Designing a nanobody against translation initiation factor IF-3

The surface this nanobody covers on translation initiation factor IF-3 from Actinomycetota is formed by a helix and the strands and loops beside it, where charged side chains lie among nonpolar ones. All structures and outcomes here are computed, not measured, and each effect comes from comparing predicted interfaces.

The target sequence: MNDRIRAREVRLIGPEGEQIGIKPLPEALLMAREQGLDLVEVAAKSNPPVCRVMDYGKYKYEAAQRDKESRKKATHVTVKEMKYRPKIGIGDFNTKTSKVEAFLLDGNKVKVTIMFRGREMQHPELGRNILERVAEAVVHAGAVEVYPKQDGRNMIMVLGPDKKAQAAWRAEQEAAAEAAAAVEAAEAEAAKAAEKPVEATPAEATPAEATQD

The starting nanobody: QVQLVESGGGLVQAGGSLRLSCAASERTFRLFIMGWFRQAPGKEREFVAAIKMISEKTDYADSVKGRFTISRDNNKNTISLQMNSLKPEDTAVYYCAARPRYSKDIREYEADHWGQGTQVTVSS

Structure prediction before any mutation:
């Protein structure tokens, strides 16, 4: 910045991004000072170095805010919980499992908990079967990180987001959608060809092609 | 990149017991099915036992039912095969196998990963 720049000439960029050209360093410094601004090296490894006239304090503040905002937008690794009963009905199972899928697609880990009551605790295999069904249903979104473990009256499995599986599945859906669109377009084009073969021959062709069965 | 490491093979007298273990090196993702196959010299590799890692459902070849028990370690991609009442016919190289993807049929798929094998020899 300013007097710390070690070059005889610089490629000068104005405060609004205009390319001014190659200038001697003293002239570039004078131009910045006359505008009440700073001369900042933005590409020091170039020859000549690229420098921009700017308010460095404002630039630094805005860069820090963007970096802070980018860190806030970074995916938080949080653990969501979804609870199931051993005797869960299919409707409730599908509803809860869809939420598990959504959590995984959002980048969260999911703690899947089977809540046993009374005599159900004598049948842990029922809980493991449900956890297997959940893992199967969301295989495109997540993978098992912790196998089912009994913890008192609860059985707990942990699923983590599987970004490779998600990317592969999304690509598969996009390819299928493109293929379906191509088939639709080909069918529409074939229908047009069949509907209006030639307007240049208005001869005795029956005008009611749709009415001939 | 899943690597499978077997241990516990060796020489044993007929009627004796051995316990095989297999551990997977990959720890980020858990496996859905793990199991054991074996191959005697000049024979085709044959299914021995498998376990679904989440549900712990098992399946066994008829020739080993009642004598062999497959089990899963609680918190690891690790399985064991307890082999009791061993016979000379059980002599083979035992291979650990694993499949990271779900399948409803525990034995009718190709395993995606194989160990290097461990020798089991049963002498009369």
């Amino acid at each position: 910045m300013n007097d710390r720049i070690r070059a005889r000439e610089v490629r000068l960029i104005g405060p609004e991004g205009e390319q001014i050209g190659i200038k001697p360093l003293p002239e570039a410094l004078l131009m910045a000072r006359e505008q009440g601004l700073d001369l900042v090296e933005v590409a020091a490894k170039s020859n000549p170095p690229v420098c921009r006239v700017m308010d460095y304090g404002k630039y630094k503040y805005e860069a820090a805010q963007r970096d802070k905002e980018s860190r806030k937008k970074a995916t938080h690794v949080t653990v969501k919980e979804m609870k199931y009963r051993p005797k869960i009905g299919i409707g409730d199972f599908n509803t809860k499992t869809s939420k598990v899928e959504a959590f995984l697609l959002d980048g969260n880990k999911v703690k899947v908990t089977i809540m046993f009551r009374g005599r159900e605790m004598q049948h842990p295999e029922l809980g493991r079967n449900i956890l297997e069904r959940v893992a199967e249903a969301v295989v495109h979104a997540g993978a098992v990180e912790v196998y089912p473990k009994q913890d008192g009256r609860n059985m707990i499995m942990v699923l983590g987001p599987d970004k490779k599986a998600q990317a592969a599945w999304r690509a598969e859906q996009e390819a299928a959608a493109e293929a379906a669109a191509a088939v639709e377009a080909a069918e529409a084009e074939a229908a047009k060809a069949a509907e209006k073969p030639v307007e240049a021959t208005p001869a005795e062709a029956t005008p009611a092609e749709a009415t001939q069965d | 990149q899943v690597q499978l490491v077997e241990s516990g093979g060796g020489l044993v007298q007929a009627g004796g017991s051995l316990r095989l273990s297999c551990a997977a090196s990959e720890r980020t993702f858990r496996l859905f099915i793990m199991g054991w196959f074996r191959q005697a010299p000049g024979k085709e590799r044959e299914f021995v036992a498998a376990i679904k890692m989440i549900s712990e459902k098992t399946d066994y070849a008829d020739s080993v039912k009642g004598r062999f028990t497959i089990s899963r370690d609680n918190n690891k991609n690790t399985i064991s095969l307890q082999m009791n009442s061993l016979k000379p016919e059980d002599t083979a190289v035992y291979y650990c196998a694993a499949r990271p993807r779900y399948s409803k049929d525990i034995r009718e798929y190709e395993a995606d990963h194989w160990g290097q094998g461990t020798q089991v020899t049963v002498s009369s």

Numbering runs sequentially along each chain, not by an antibody scheme. At the start, the nanobody's CDR2 loop reaches from the target's helix, at Arg128 and Glu132, across to its Tyr147, while CDR1 and CDR3 touch nearby. Each variant is made from the best design so far, called the parent.

1. In CDR1, Leu31 hydrogen-bonds through its backbone to target Tyr147. Can L31I be regarded as beneficial for engaging the target? Result: Yes, it is predicted to be beneficial, and the variant becomes the parent. Ile31 makes the same backbone bond, so the contacts do not explain the gain.

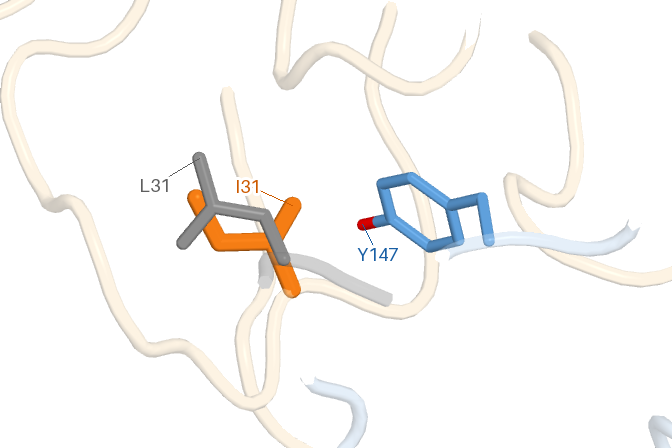
L31I beside target Tyr147, with the old side chain in gray, the new one in orange and the target in blue. Throughout, dashed lines are the polar contacts of just the one model drawn; the discussion ignores those that don't recur across predictions.

2. In CDR3, Arg99 has no lasting contact with the target, and Tyr102 rests against target Glu136. What does R99S+Y102F do to binding? Result: It strengthens predicted binding, and both mutations are carried forward. Ser99 also stays out of contact, while Phe102 meets target Ala135, Glu136 and Val139. Losing the hydroxyl may let the ring settle against nonpolar neighbors, but neither mutation can be credited alone.

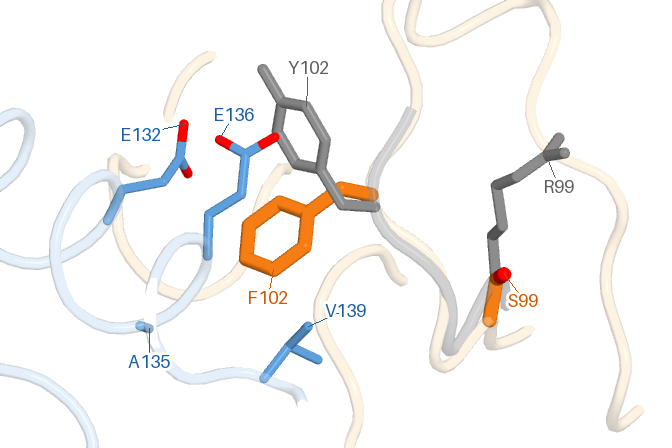
R99S+Y102F with target Glu132, Ala135, Glu136 and Val139.

3. Ile54 of CDR2 nestles among target Leu131, Glu132, Val144, Tyr147, Pro148 and Met157. Does I54L leave binding intact? Result: No, it impairs modelled binding, and the parent stays. Leu54 no longer reaches Leu131 or Met157, and the neighboring Ser55 loses its backbone hydrogen bond to target Glu132. Leucine is the same size as isoleucine but branches differently, so this largely nonpolar pocket appears to select for shape.

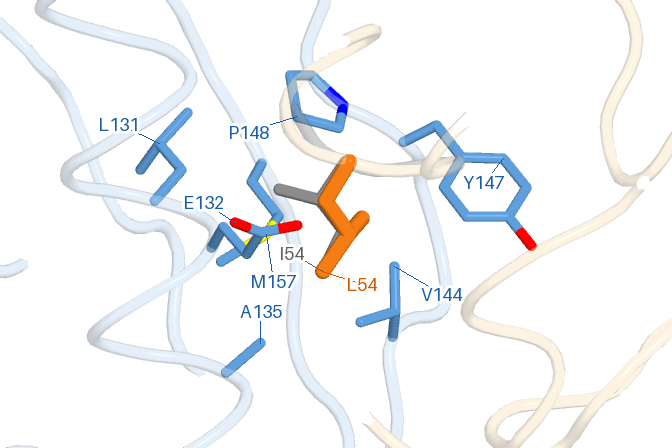
I54L among target Leu131, Val144, Tyr147, Pro148 and Met157.

4. Met53, also in CDR2, lies against target Tyr147. Does the M53N variant outperform the parent at binding? Result: No, it is predicted to underperform by a wide margin and is dropped. The nanobody cannot be placed reliably, so its new contacts are unknown. A short, polar amide is probably a poor substitute for flexible methionine against an aromatic ring.

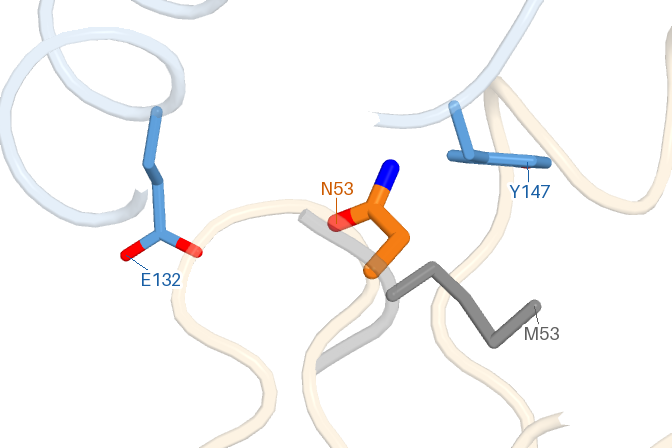
M53N laid onto the parent's pose, near target Glu132 and Tyr147.

5. Ser55 of CDR2 makes backbone hydrogen bonds to target Arg128 and Glu132, and its side chain both touches Glu132 and hydrogen-bonds to it. Does the S55G variant hold the target more tightly? Result: Seemingly not; its predicted grip loosens greatly, and Ser55 stays. No trustworthy arrangement of the complex emerges. Glycine removes the hydroxyl and frees the backbone, either of which could unsettle the loop on the helix.

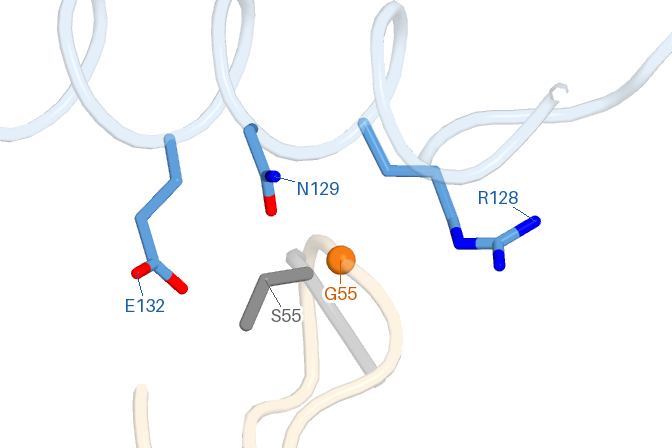
S55G laid onto the parent's pose, near target Arg128, Asn129 and Glu132.

6. Arg30 of CDR1 touches target Val139 and Ala143, hydrogen-bonds to the Val139 backbone and forms a salt bridge with Asp162. Phe102 of CDR3 covers target Ala135, Glu136 and Val139. Can R30S+F102N be considered beneficial for engagement? Result: Yes, the prediction shows a benefit, and this is the new parent. Ser30 only grazes Val139, while Asn102 hydrogen-bonds to target Glu132 and Glu136 and rests on the latter. The nanobody's Phe32 gains contact with Ala135 and Glu136, and its Ile31 loses the backbone bond to Tyr147. An amide donating hydrogen bonds to carboxylates may help outweigh the losses, though the mutations' effects cannot be separated.

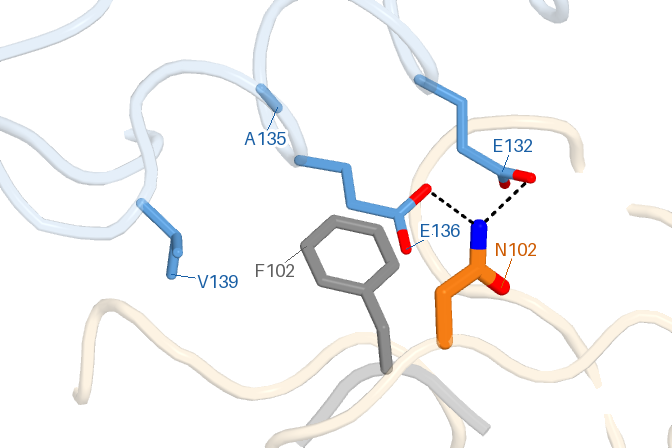
F102N with target Glu132, Ala135, Glu136 and Val139.

7. Return to Met53 and its contact with target Tyr147. What does M53W do to binding? Result: It weakens computed binding, so methionine remains. Trp53 still touches Tyr147, and Phe32 picks up target Glu132, but the nanobody's Phe32, Ile54 and framework Arg72 part from target Val139, Val144 and Tyr147, respectively. The bulky indole seems to keep its own contact at its neighbors' expense.

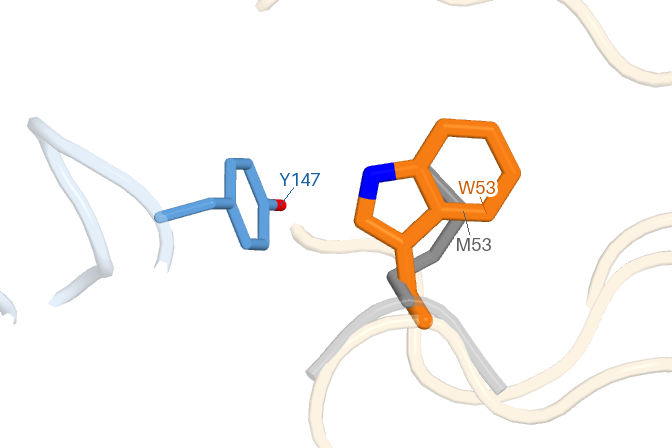
M53W beside target Tyr147.

8. Phe32 of CDR1 now lies across target Ala135, Glu136 and Val139. Does F32L leave binding intact? Result: No, it is expected to impair binding and is set aside. Leu32 finds no stable contact, although Ser30 now touches target Ala143 and Ile31 regains its backbone bond to target Tyr147. Being nonpolar is apparently not enough without the ring's reach and flat face.

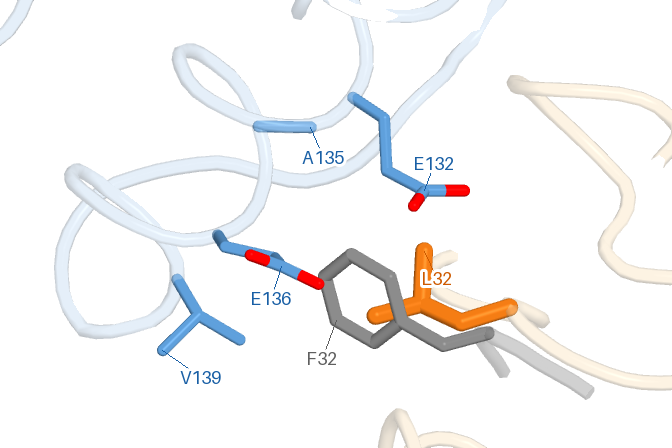
F32L facing target Glu132, Ala135, Glu136 and Val139.

9. Ile54 fills the target's pocket around Leu131 and Val144, and Asn102 bonds to target Glu132 and Glu136. Does the I54Y+N102Y variant outperform the parent? Result: No, its predicted binding falls far short, and neither mutation is kept. Tyr54 trades Leu131 for target Ala135, and Tyr102 touches the glutamates without hydrogen-bonding to them. Ser55 loses its backbone bonds to the target's helix and its packing against Glu132. A ring at position 54 may wedge CDR2 outward, but either mutation could contribute.

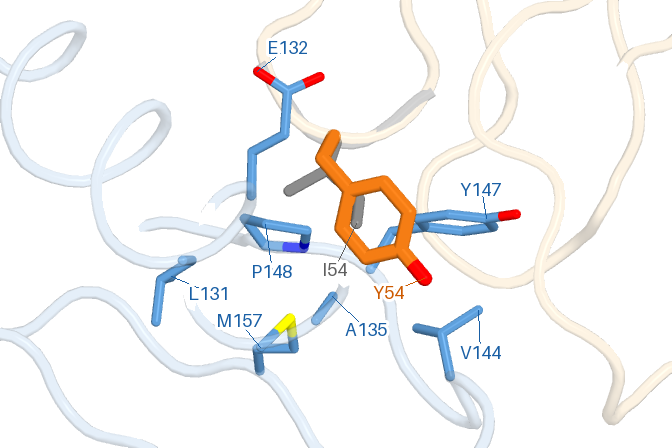
I54Y among target Leu131, Glu132, Ala135, Val144 and Tyr147.

10. Ile54 sits in that same pocket, while Lys57, further along CDR2, just brushes target Asn129. Does the I54V+K57G variant hold on more tightly? Result: Seemingly not; its modelled grip is much looser, and the parent stands. The placement is too uncertain to read contacts from. Valine may underfill the pocket and glycine may slacken the loop, but the pair does not reveal which matters.

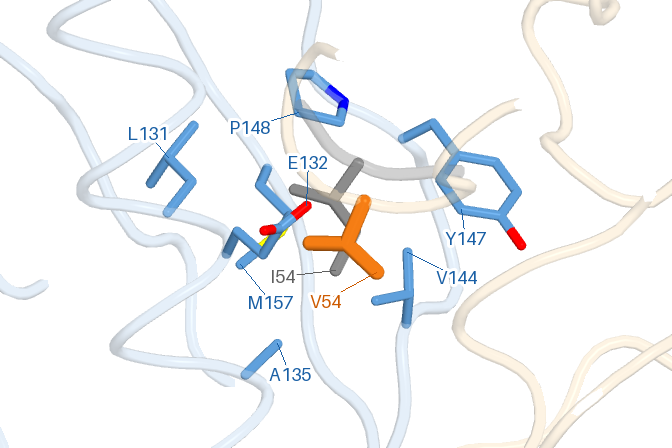
I54V laid onto the parent's pose, among target Leu131, Val144, Tyr147 and Met157.

11. Ser30 only skims target Val139, whereas Ser55 is hydrogen-bonded to target Arg128 and Glu132. Can S30P+S55D be regarded as beneficial? Result: No, it is predicted to be detrimental and is not adopted. Pro30 settles against Val139. Asp55 touches Arg128 and Glu132 and keeps the backbone bond to the arginine, but loses the hydrogen bonds to the glutamate. Its negative charge now lies close to that of Glu132, so repulsion is a likely cause, though proline may share the blame.

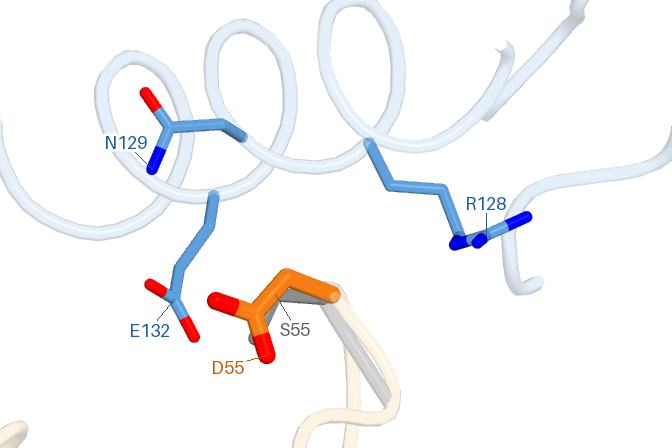
S55D beside target Arg128, Asn129 and Glu132.

12. Stay with Ser55, tucked against target Arg128 and Glu132. What does S55Y do to binding? Result: It sharply weakens predicted binding, and serine is retained. The nanobody shifts on the target, leaving Tyr55 without a consistent partner. Its Phe32 comes off target Val139, and its Glu56 no longer packs against Arg128. There is probably no room for a large ring where the loop runs so close to the helix.

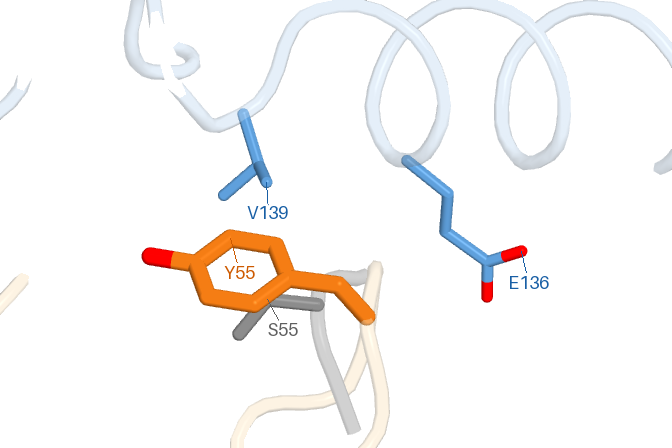
S55Y with the parent laid onto the variant's pose, showing target Glu136 and Val139.

13. Consider again the ring of Phe32, resting on target Ala135, Glu136 and Val139. Does F32Y leave binding intact? Result: No, computed binding suffers, and the parent is unchanged. Tyr32 hydrogen-bonds to the backbone of Ala135 but gives up the packing, while Ile31 recovers its bond to target Tyr147. Accommodating the hydroxyl may move the ring off a surface worth more than the new bonds.

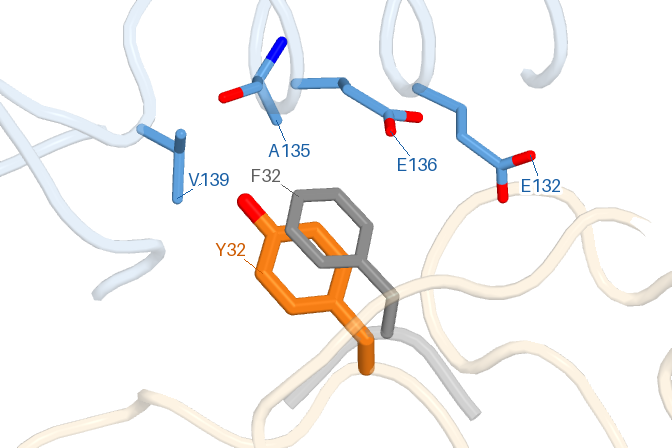
F32Y facing target Glu132, Ala135, Glu136 and Val139.

14. In CDR1, Arg27 makes glancing contact with target Glu145, and Phe32 covers the target's patch around Ala135. Does the R27S+F32P variant outperform the parent at binding? Result: No, it underperforms in the prediction and is discarded. Neither new residue keeps a regular contact, and target Glu132 loses its salt bridge with the nanobody's Lys52 and its bond to the Ser55 backbone. Proline removes the aromatic ring and constrains the backbone, which might disturb nearby CDR2, though this pair alone cannot assign the cause.

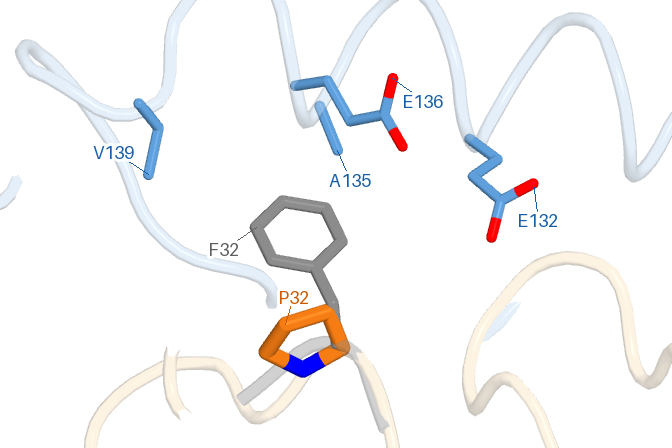
F32P facing target Glu132, Ala135, Glu136 and Val139.

15. In the parent, Phe29 of CDR1 leans on target Asp162. Does the F29L variant hold the target more tightly? Result: Seemingly not; its predicted grip stays similar, and Phe29 is kept. Leu29 has no persistent contact, which suggests that a ring against this charged loop residue contributes little.

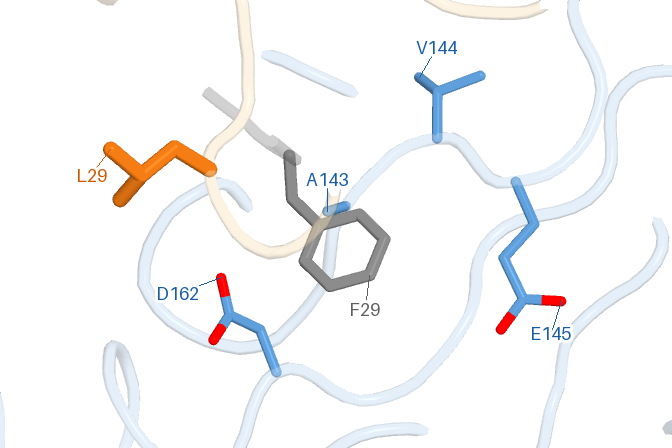
F29L near target Ala143, Val144, Glu145 and Asp162.

16. Ser55 hydrogen-bonds to target Arg128 and Glu132, and Asn102 to target Glu132 and Glu136. Can S55E+N102D be counted as beneficial for engagement? Result: No, it is predicted to be severely detrimental and goes no further. The complex has no dependable geometry to inspect. Both mutations replace hydrogen-bond donors with negative charges facing an acidic stretch of helix, so repulsion is plausible at either position.

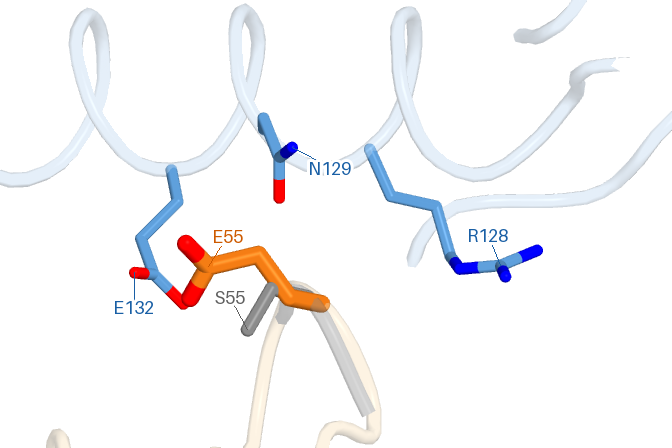
S55E laid onto the parent's pose, near target Arg128, Asn129 and Glu132.

17. Arg27 lightly brushes target Glu145, and Phe32 spans target Ala135, Glu136 and Val139. What does R27Y+F32A do to binding? Result: It weakens modelled binding, and the parent remains. Neither Tyr27 nor Ala32 stays in touch with the target. A methyl group probably cannot cover the ring's patch, in keeping with the other replacements of Phe32, although an effect of Tyr27 is not excluded.

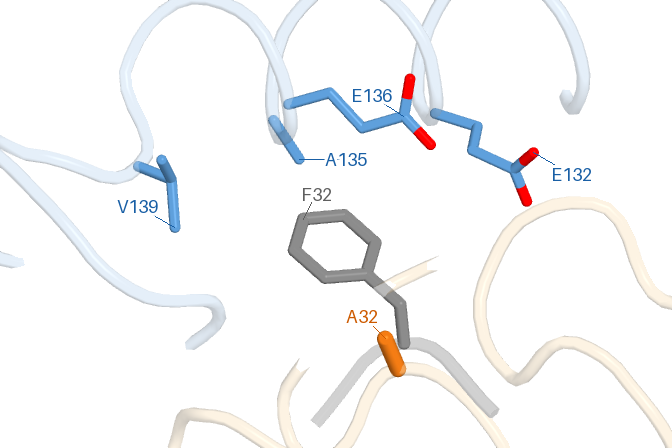
F32A facing target Glu132, Ala135, Glu136 and Val139.

18. Now take Arg27 alone, with its faint contact to target Glu145. Does R27S leave binding intact? Result: Yes, predicted binding is essentially untouched, and without a gain the parent stays. Ser27 makes no lasting contact, while Ser30 bonds to the backbone of target Val144 and the Ile31 backbone bonds to target Tyr147. This points to F32P as the likely source of the loss in variant 14.

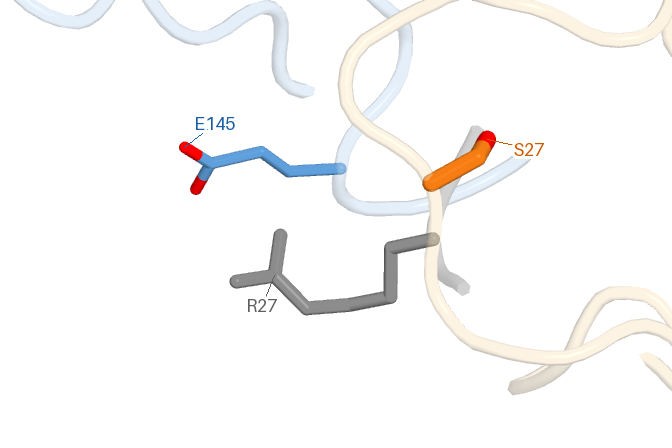
R27S near target Glu145.

The best design overall is variant 6, which differs from the start by R30S+L31I+R99S+Y102N. It is predicted to bind far better than the starting nanobody, and its interface is modelled with confidence.

Its sequence: QVQLVESGGGLVQAGGSLRLSCAASERTFSIFIMGWFRQAPGKEREFVAAIKMISEKTDYADSVKGRFTISRDNNKNTISLQMNSLKPEDTAVYYCAASPRNSKDIREYEADHWGQGTQVTVSS

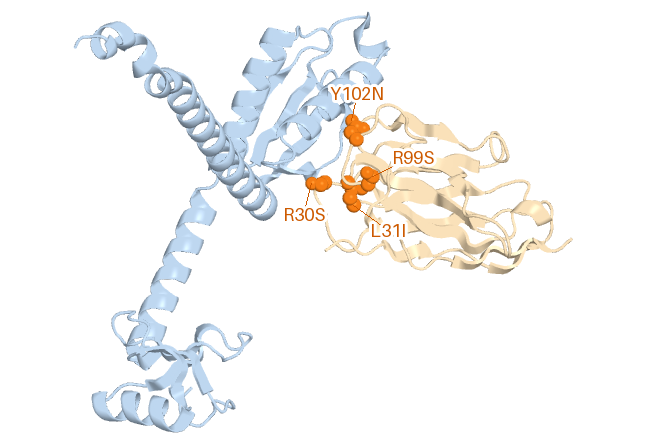
The whole final complex, with the target in pale blue, the nanobody in pale orange and the side chains that differ from the start as orange spheres.

So what does this target want from a binder? The predictions favor a closely fitted CDR2: flexible, nonpolar Met53 against target Tyr147, Ile54 in the pocket lined by target Leu131, Val144 and Met157, and small Ser55 offering its hydroxyl to target Glu132. Around these, the nanobody's Lys52 and Glu56 form salt bridges with target Glu132 and Arg128, and its framework Arg72 and Asn77 meet Tyr147, though no variant tests these supporting residues.

In CDR1, the predictions favor phenylalanine at position 32, lying over target Ala135, Glu136 and Val139, while positions 27 and 29 appear more tolerant. In CDR3 they suggest a neutral hydrogen-bond donor at position 102 facing the target's glutamates, with the caution that Asn102 arrives together with Ser30.

They disfavor acidic side chains near target Glu132 and Glu136, changes of size or branching at nanobody positions 53 to 55, and trading the packing of Phe32 for a hydrogen bond.